# Nanobody mutations against a bacterial pentapeptide repeat protein

The surface this nanobody covers, on a bacterial pentapeptide repeat-containing protein, is made of loops: a proline-rich stretch offers nonpolar contacts, while another patch carries charged side chains. All structures and binding effects here are computed estimates, which only experiments could confirm.

Target sequence: MKLENKKDTLTVSCSYLPNSTFQRCDLTGMKMNDVNLKGMEIKDANLSELVIDGAQIGGAYIKNIGLPPEGHPLYDPNNIVQSPLKFENCDLNNSKITNCNLSNMEIDGCNITGMKINGISIEDLLKEYNSK

Starting nanobody: QVQLVETGGGSVQAGDSLTLSCAASERSLSEYIVGWYRQVPGKEREPVAALRDYDGYTNYADSVEGRFTISRDNAKNTMYLRMSSLKPEDTAVYYCAAFEGDNYAEWKIYWGQGTQVTVSS

This is the structural model for those sequences.
Amino acid sequence: MKLENKKDTLTVSCSYLPNSTFQRCDLTGMKMNDVNLKGMEIKDANLSELVIDGAQIGGAYIKNIGLPPEGHPLYDPNNIVQSPLKFENCDLNNSKITNCNLSNMEIDGCNITGMKINGISIEDLLKEYNSK
Amino acid sequence: QVQLVETGGGSVQAGDSLTLSCAASERSLSEYIVGWYRQVPGKEREPVAALRDYDGYTNYADSVEGRFTISRDNAKNTMYLRMSSLKPEDTAVYYCAAFEGDNYAEWKIYWGQGTQVTVSS
Repeated sequence: MKLENKKDTLTVSCSYLPNSTFQRCDLTGMKMNDVNLKGMEIKDANLSELVIDGAQIGGAYIKNIGLPPEGHPLYDPNNIVQSPLKFENCDLNNSKITNCNLSNMEIDGCNITGMKINGISIEDLLKEYNSK
Repeated sequence: QVQLVETGGGSVQAGDSLTLSCAASERSLSEYIVGWYRQVPGKEREPVAALRDYDGYTNYADSVEGRFTISRDNAKNTMYLRMSSLKPEDTAVYYCAAFEGDNYAEWKIYWGQGTQVTVSS
């Protein structure tokens, strides 16, 4: 099934639609409820205000997140700061964060057993700080 | 690969209007973010306007906002730059451009040959 040049709302339920594609579409406000999206790939998208709640995301690879840089045709000099992300009540054990801007990031109320930053145990650093 | 040809340049007086056209062939303009750039001799090309087809989003340089309008006609596979309230500072070679890439880290530009616009005071 192909839909081209449509200007309407799409509603799909109780359907088997594996390997579906959306390209060059305005899908603002899309809602996915009780769906199997294993292996989904999202490229070159505006996902501002994304909500993922109650999902299995094991093996997710998230990279190149940010606003269009200077030199890009969609660059907006009046909007150069991405709104902060929130991760809440998530199982992130054994995960890696590399080559990211984490300035002003706060980690609160989390299990940090075995957590390291650049190979340094965070538990050990906090223990040292608290002994002062 | 998309091929782009600009027309409609010329000499006008300050305060006049002029419309540039960019005809595309080999590929549909709807497959690209499209735009206009301009270049004054001795300076780098600078962006003027950009248009994304599927939602009609536009972006303009501050120096032309409110005076220039980018548009397209997909049936003719042609885009336009309507320039009004022209100033001597708008004198330049104008280039149309088509942008290819599906993420912000990897993209490239296909250029037209350019058309001269000259605005006399």

Numbering runs sequentially along each chain, without an antibody scheme. Initially, the binder's Glu31 and Tyr54 meet the target around Arg24, while its Ile33, Tyr57, Asn59, Phe99 and Trp107 line target residues Gly71 to Tyr75. Each mutant is made from, and compared with, the best binder so far, called the incumbent.

## Ser30Arg, Asn59Arg, Tyr104Phe

Problem: Do these mutations raise predicted binding?

Solution: They do, and this mutant becomes the incumbent. In CDR1, Ser30 only grazes target Arg24, whereas Arg30 hydrogen-bonds to target Asn5. In CDR2, Arg59 keeps asparagine's hydrogen bond to the target's Tyr75 backbone, adding packing and a salt bridge to its Asp76. In CDR3, Phe104 settles against target Gly66 to Pro69 and His72, where tyrosine hardly makes contact. Longer reach and a less polar ring may both help, but the credit cannot be divided.

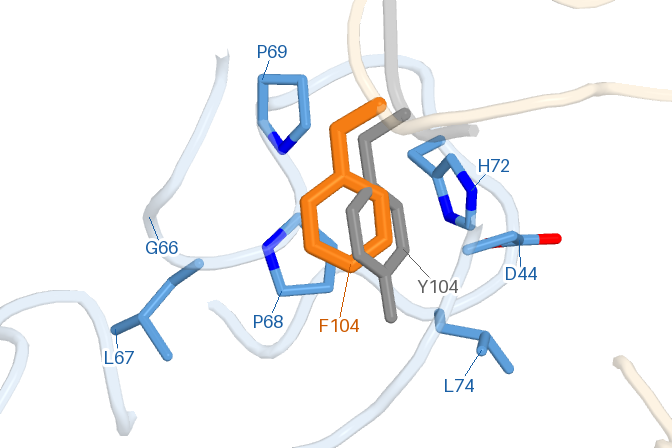
Tyr104Phe beside target Gly66 to Pro69 and His72, with the old side chain gray, the new one orange and target residues blue. These views use one predicted model apiece and draw its polar contacts as dashes; the text goes by what most predictions agree on, which may be fewer bonds.

## Ile33Arg, Arg59Gly, Phe99Tyr

Problem: Keep or toss, binding-wise?

Solution: Toss; predicted binding worsens sharply, and no reliable pose emerges. In the incumbent, Ile33 and Phe99 cover target Pro73, with Ile33 also reaching Leu74. Added charge and polarity plausibly suit that nonpolar patch poorly, and glycine cannot replace Arg59's salt bridge.

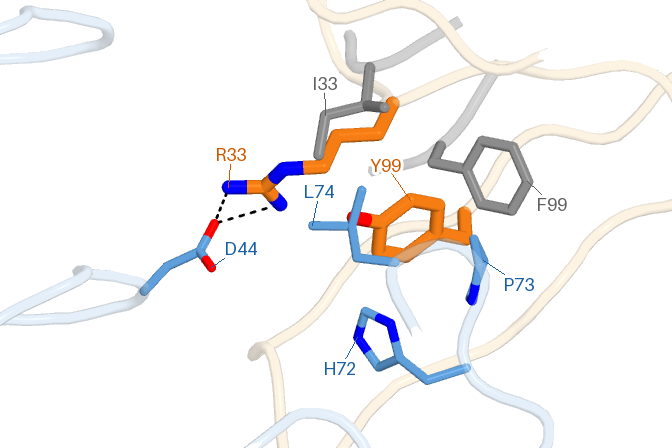
Ile33Arg and Phe99Tyr near target Pro73 and Leu74.

## Tyr57Glu

Problem: How does this mutant compare with the incumbent in binding?

Solution: It is predicted to bind better and takes over. Both side chains rest on target Leu74, so the local contact explains little. Elsewhere, binder Asp62 and Asn103 gain hydrogen bonds to target Asn78 and Asp44, and binder Asp102 forms a salt bridge with target Lys43. Binder Phe104 and Trp107 lose packing against target Pro68 and Pro69, respectively. The benefit may come from a shift in seating.

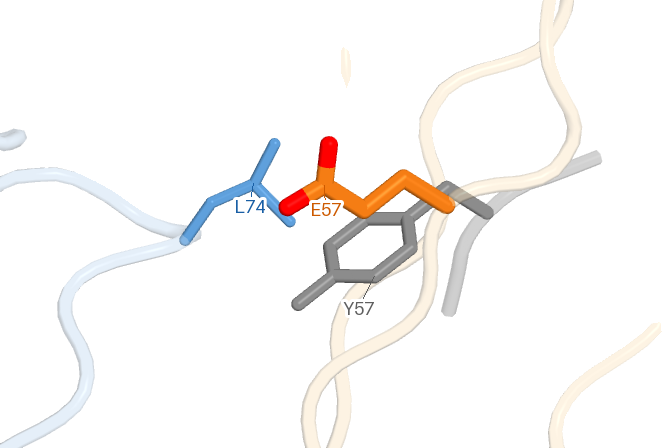
Tyr57Glu beside target Leu74.

## Arg59Asn, Asp102Leu

Problem: Is this mutant worth pursuing for binding?

Solution: No, it is predicted to bind far worse, and its placement is uncertain. Neutral replacements cannot form the incumbent's salt bridges from positions 59 and 102 to target Asp76 and Lys43. Either mutation could be responsible.

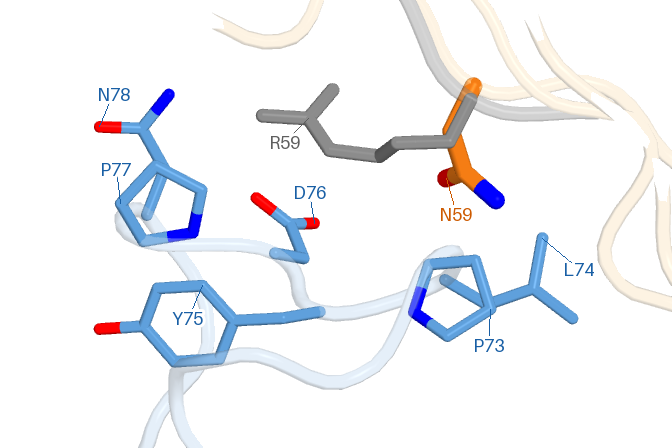
Arg59Asn, overlaid on the earlier design's pose, near target Leu74 to Asp76.

## Phe99Thr, Gly101Thr

Problem: How does predicted affinity change with these CDR3 mutations?

Solution: It rises, and both are carried forward. Thr99 maintains phenylalanine's contact with target Pro73 using less bulk. Thr101 supplies a hydroxyl and hydrogen-bonds to target Asp44, which glycine only skims. Binder Phe104 and Trp107 recover their proline contacts, and Trp107 bonds to the target's Gly71 backbone, although binder Asn103 loses its bonds to target Asp44 and His72. Neither threonine's contribution is isolated.

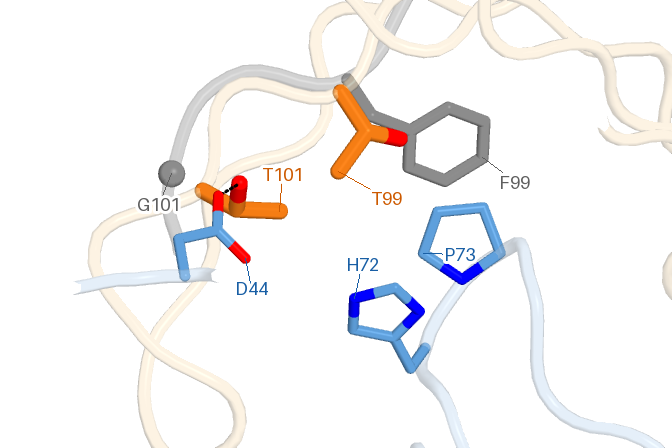
Phe99Thr and Gly101Thr with target Asp44, His72 and Pro73.

## Tyr54Ala, Asp55Tyr, Ala105Gln

Problem: Tighter or looser binding?

Solution: Much looser, by prediction, so the incumbent stays. Tyr54 lies across target Arg24, Cys25 and Asp26, while alanine makes no lasting contact. Position 55 trades target Asp26 for Lys7, and position 105 remains on target Asn64. Binder Glu31 also leaves target Arg24. Losing the broad ring probably matters, despite a new salt bridge from binder Arg52 to target Asp44.

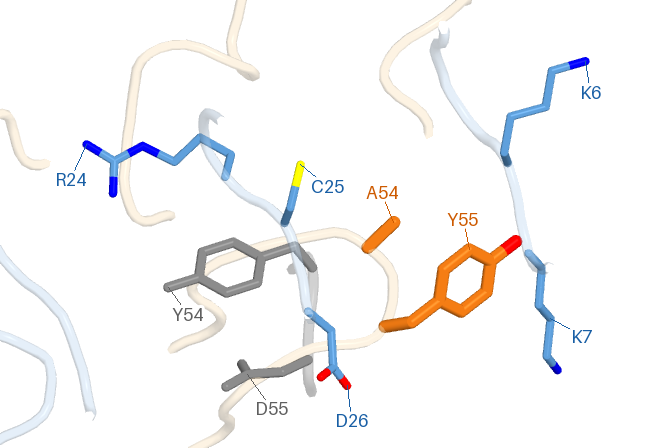
Tyr54Ala and Asp55Tyr near target Lys7 and Arg24 to Asp26.

## Phe104Met, Ala105Asp, Ile109Leu

Problem: Do these mutations raise predicted binding?

Solution: They don't; they lower it greatly and are discarded. Met104 gives up phenylalanine's packing against target Pro68, instead touching His72 and bonding through its backbone to Asp44. Asp105 loses most of alanine's contact with target Asn64. Leu109 gains target Pro73, but binder Trp107 loses its bond to target Gly71. Poorer nonpolar fit at 104 and 105 is one possible cause.

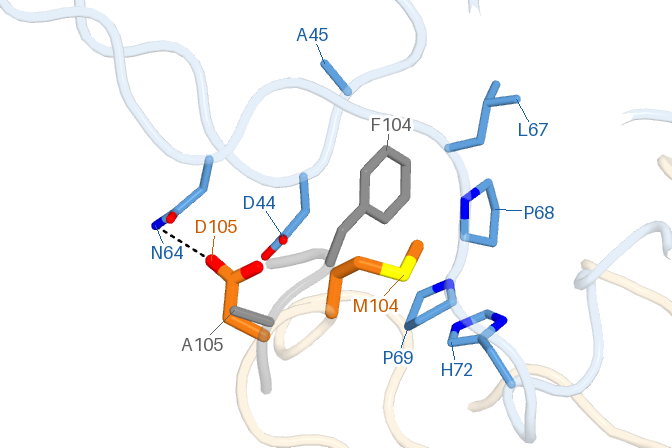
Phe104Met and Ala105Asp near target Asp44, Asn64, Pro68 and His72.

## Tyr54Gly, Glu57Asp

Problem: Keep or toss, binding-wise?

Solution: Toss; computed binding is far worse. Glycine abandons tyrosine's contacts with target Arg24 to Asp26, and binder Glu31 again leaves target Arg24. Either acid at 57 only brushes target Asn46 and Leu74 here, making the missing ring the likelier cause.

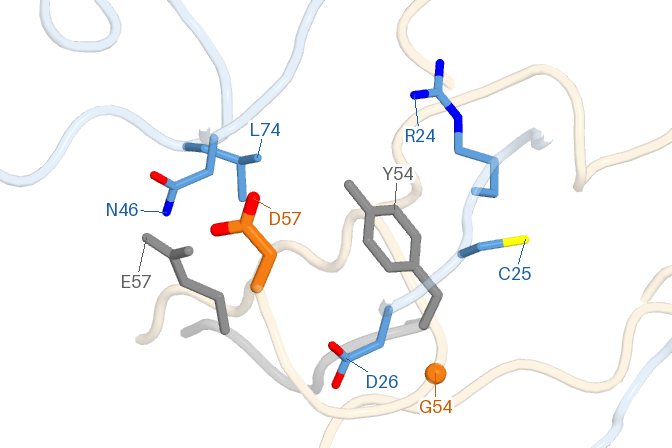
Tyr54Gly and Glu57Asp with target Arg24 to Asp26, Asn46 and Leu74.

## Arg59Asn, Trp107Tyr

Problem: How does this mutant compare with the incumbent in binding?

Solution: It is predicted to bind much worse and is dropped. Asn59 bonds to the target backbone at Pro73 and Tyr75 but lacks arginine's salt bridge to Asp76. Tyr107 bonds to the target backbone at Gly71 and His72 but loses tryptophan's packing against Pro69. Extra hydrogen bonds apparently cannot make up for the lost charge and surface.

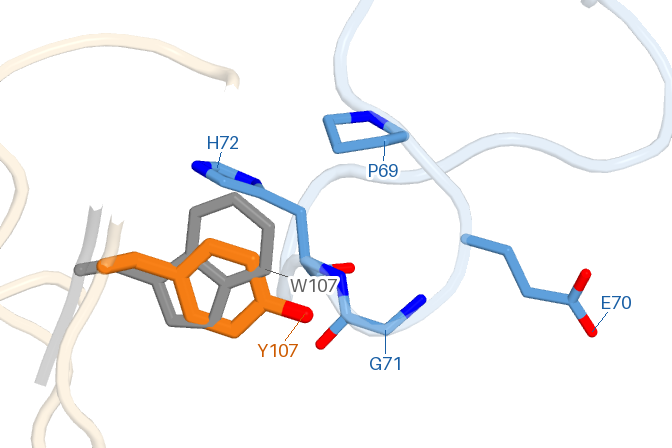
Trp107Tyr beside target Pro69 to His72.

## Ala105Val

Problem: Is this mutant worth pursuing for binding?

Solution: Yes, it is predicted to bind better and becomes the incumbent. Both residues sit against target Asn64, so no new partner explains the gain. Valine's two extra carbons may fill that contact more snugly.

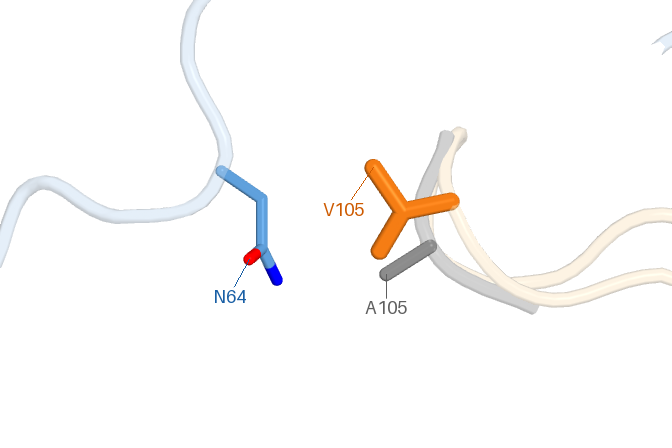
Ala105Val beside target Asn64.

## Arg59Val, Thr99Phe

Problem: How does predicted affinity change?

Solution: It falls steeply, leaving the incumbent in place. Val59 still touches target Leu74 but loses arginine's links to target Tyr75 and Asp76. Phenylalanine, like threonine, contacts target Pro73, so the contacts point toward position 59 without isolating it.

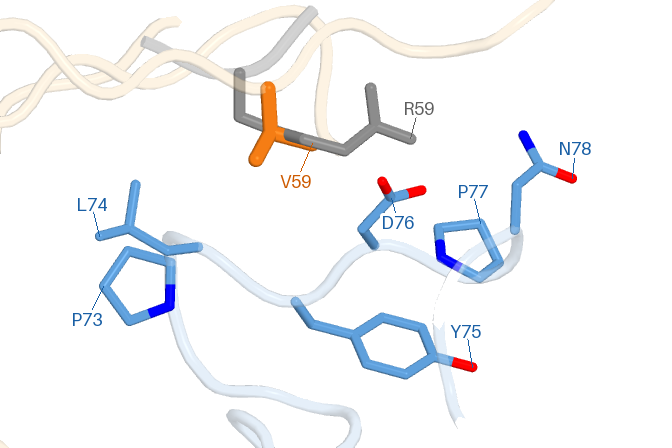
Arg59Val near target Leu74 to Asp76.

## Arg30Lys, Asp102Phe

Problem: Tighter or looser binding?

Solution: Far looser in the model, with no dependable pose, so neither is kept. Lysine preserves Arg30's charge but might miss its hydrogen bond to target Asn5. Phenylalanine brings nonpolar bulk where Asp102 pairs with target Lys43. The cause remains unresolved.

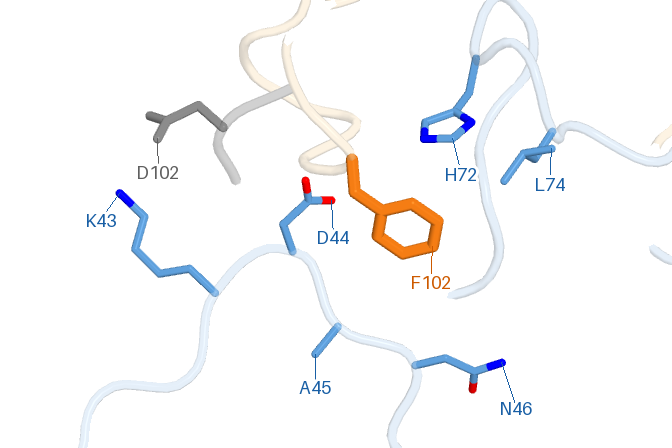
Asp102Phe, overlaid on the earlier design's pose, near target Lys43 and Asp44.

## Tyr54Gly, Arg59Leu, Asp102Glu

Problem: Do these mutations raise predicted binding?

Solution: They don't; it plunges, no trustworthy pose is found, and the incumbent stands. The mutant lacks both the ring covering target Arg24 to Asp26 and the charge facing target Asp76. These losses seem likelier causes than lengthening the acid facing target Lys43.

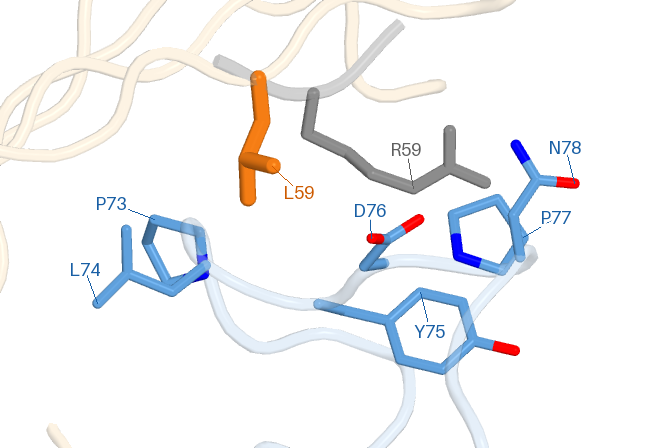
Arg59Leu beside target Pro73 to Asn78.

## Asp102Lys

Problem: Keep or toss, binding-wise?

Solution: Either; predicted binding is about the same, and the incumbent retains aspartate. Lysine loses the salt bridge to target Lys43 and only grazes that residue and Asp44. The bridge therefore looks dispensable, and its loss alone is unlikely to explain the earlier setbacks involving position 102.

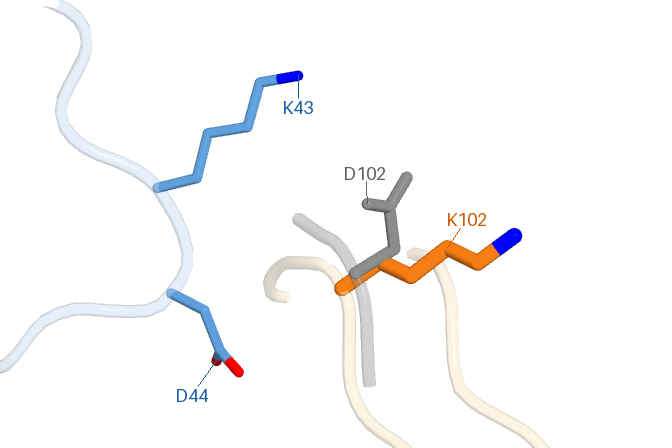
Asp102Lys near target Lys43 and Asp44.

## Val34Ile

Problem: How does this mutant compare with the incumbent in binding?

Solution: It is predicted to bind comparably and is not adopted. Neither side chain at this CDR1 position consistently touches the target, which fits a neutral result.

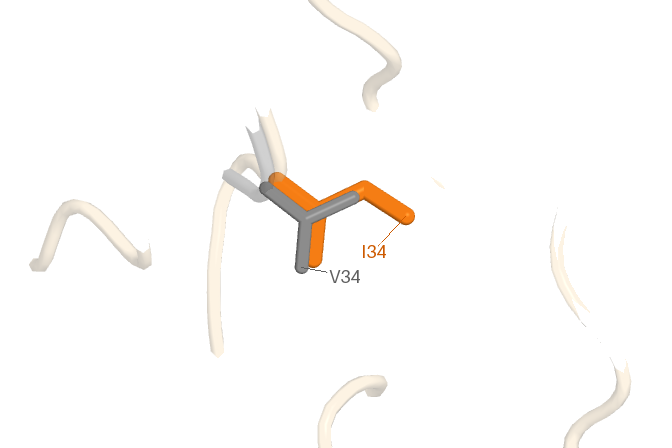
Val34Ile, with no target residue close enough to draw.

## Arg30Ser, Tyr54Leu

Problem: Is this mutant worth pursuing for binding?

Solution: No, predicted binding is far worse. Position 30 exchanges its bond to target Asn5 for a backbone bond to target Arg24. Leu54 scarcely reaches target Arg24 and Asp26, suggesting that hydrophobicity alone cannot replace tyrosine's flat ring. Binder Thr101 also loses its hydrogen bond to target Asp44.

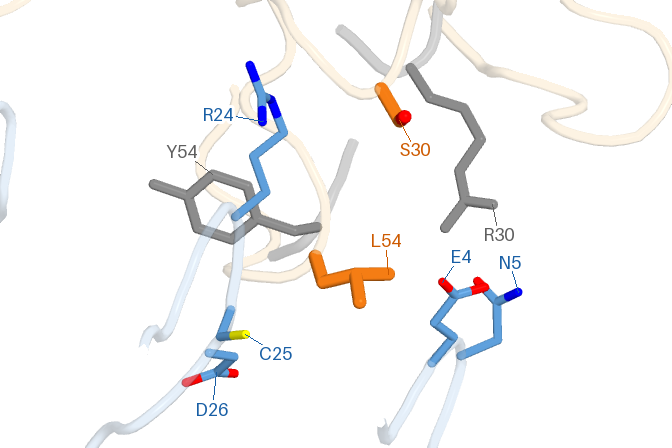
Arg30Ser and Tyr54Leu near target Asn5 and Arg24 to Asp26.

## What this target wants

The best design is the incumbent established by Ala105Val, which also carries Ser30Arg, Tyr57Glu, Asn59Arg, Phe99Thr, Gly101Thr and Tyr104Phe. It is predicted to bind far better than the starting nanobody, with a confidently modelled interface.

Final nanobody: QVQLVETGGGSVQAGDSLTLSCAASERSLREYIVGWYRQVPGKEREPVAALRDYDGETRYADSVEGRFTISRDNAKNTMYLRMSSLKPEDTAVYYCAATETDNFVEWKIYWGQGTQVTVSS

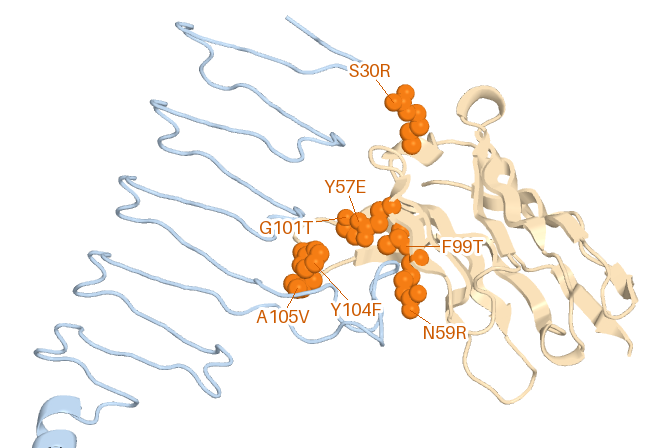
The final complex, with the target pale blue, the binder pale orange and side chains that differ from the start as orange spheres.

The predictions favor a broad ring at binder position 54, tyrosine here, over target Arg24 to Asp26, and a long positive side chain at 59, arginine here, for target Asp76. Every replacement at either site does much worse, though always alongside other mutations.

Along the target's proline-rich loop, they favor binder Phe104 and Trp107 on Pro68 and Pro69, with Ile33 and Thr99 on Pro73. Binder Arg30 and Thr101 donate hydrogen bonds to target Asn5 and Asp44. Only Glu57, by target Leu74, and Val105, against target Asn64, show gains in isolation, while positions 34 and 102 each tolerate the one mutation tested alone.

The predictions argue against shrinking the binder's aromatic contacts or neutralizing Arg59 and, more tentatively, against placing charge at 33 or 105.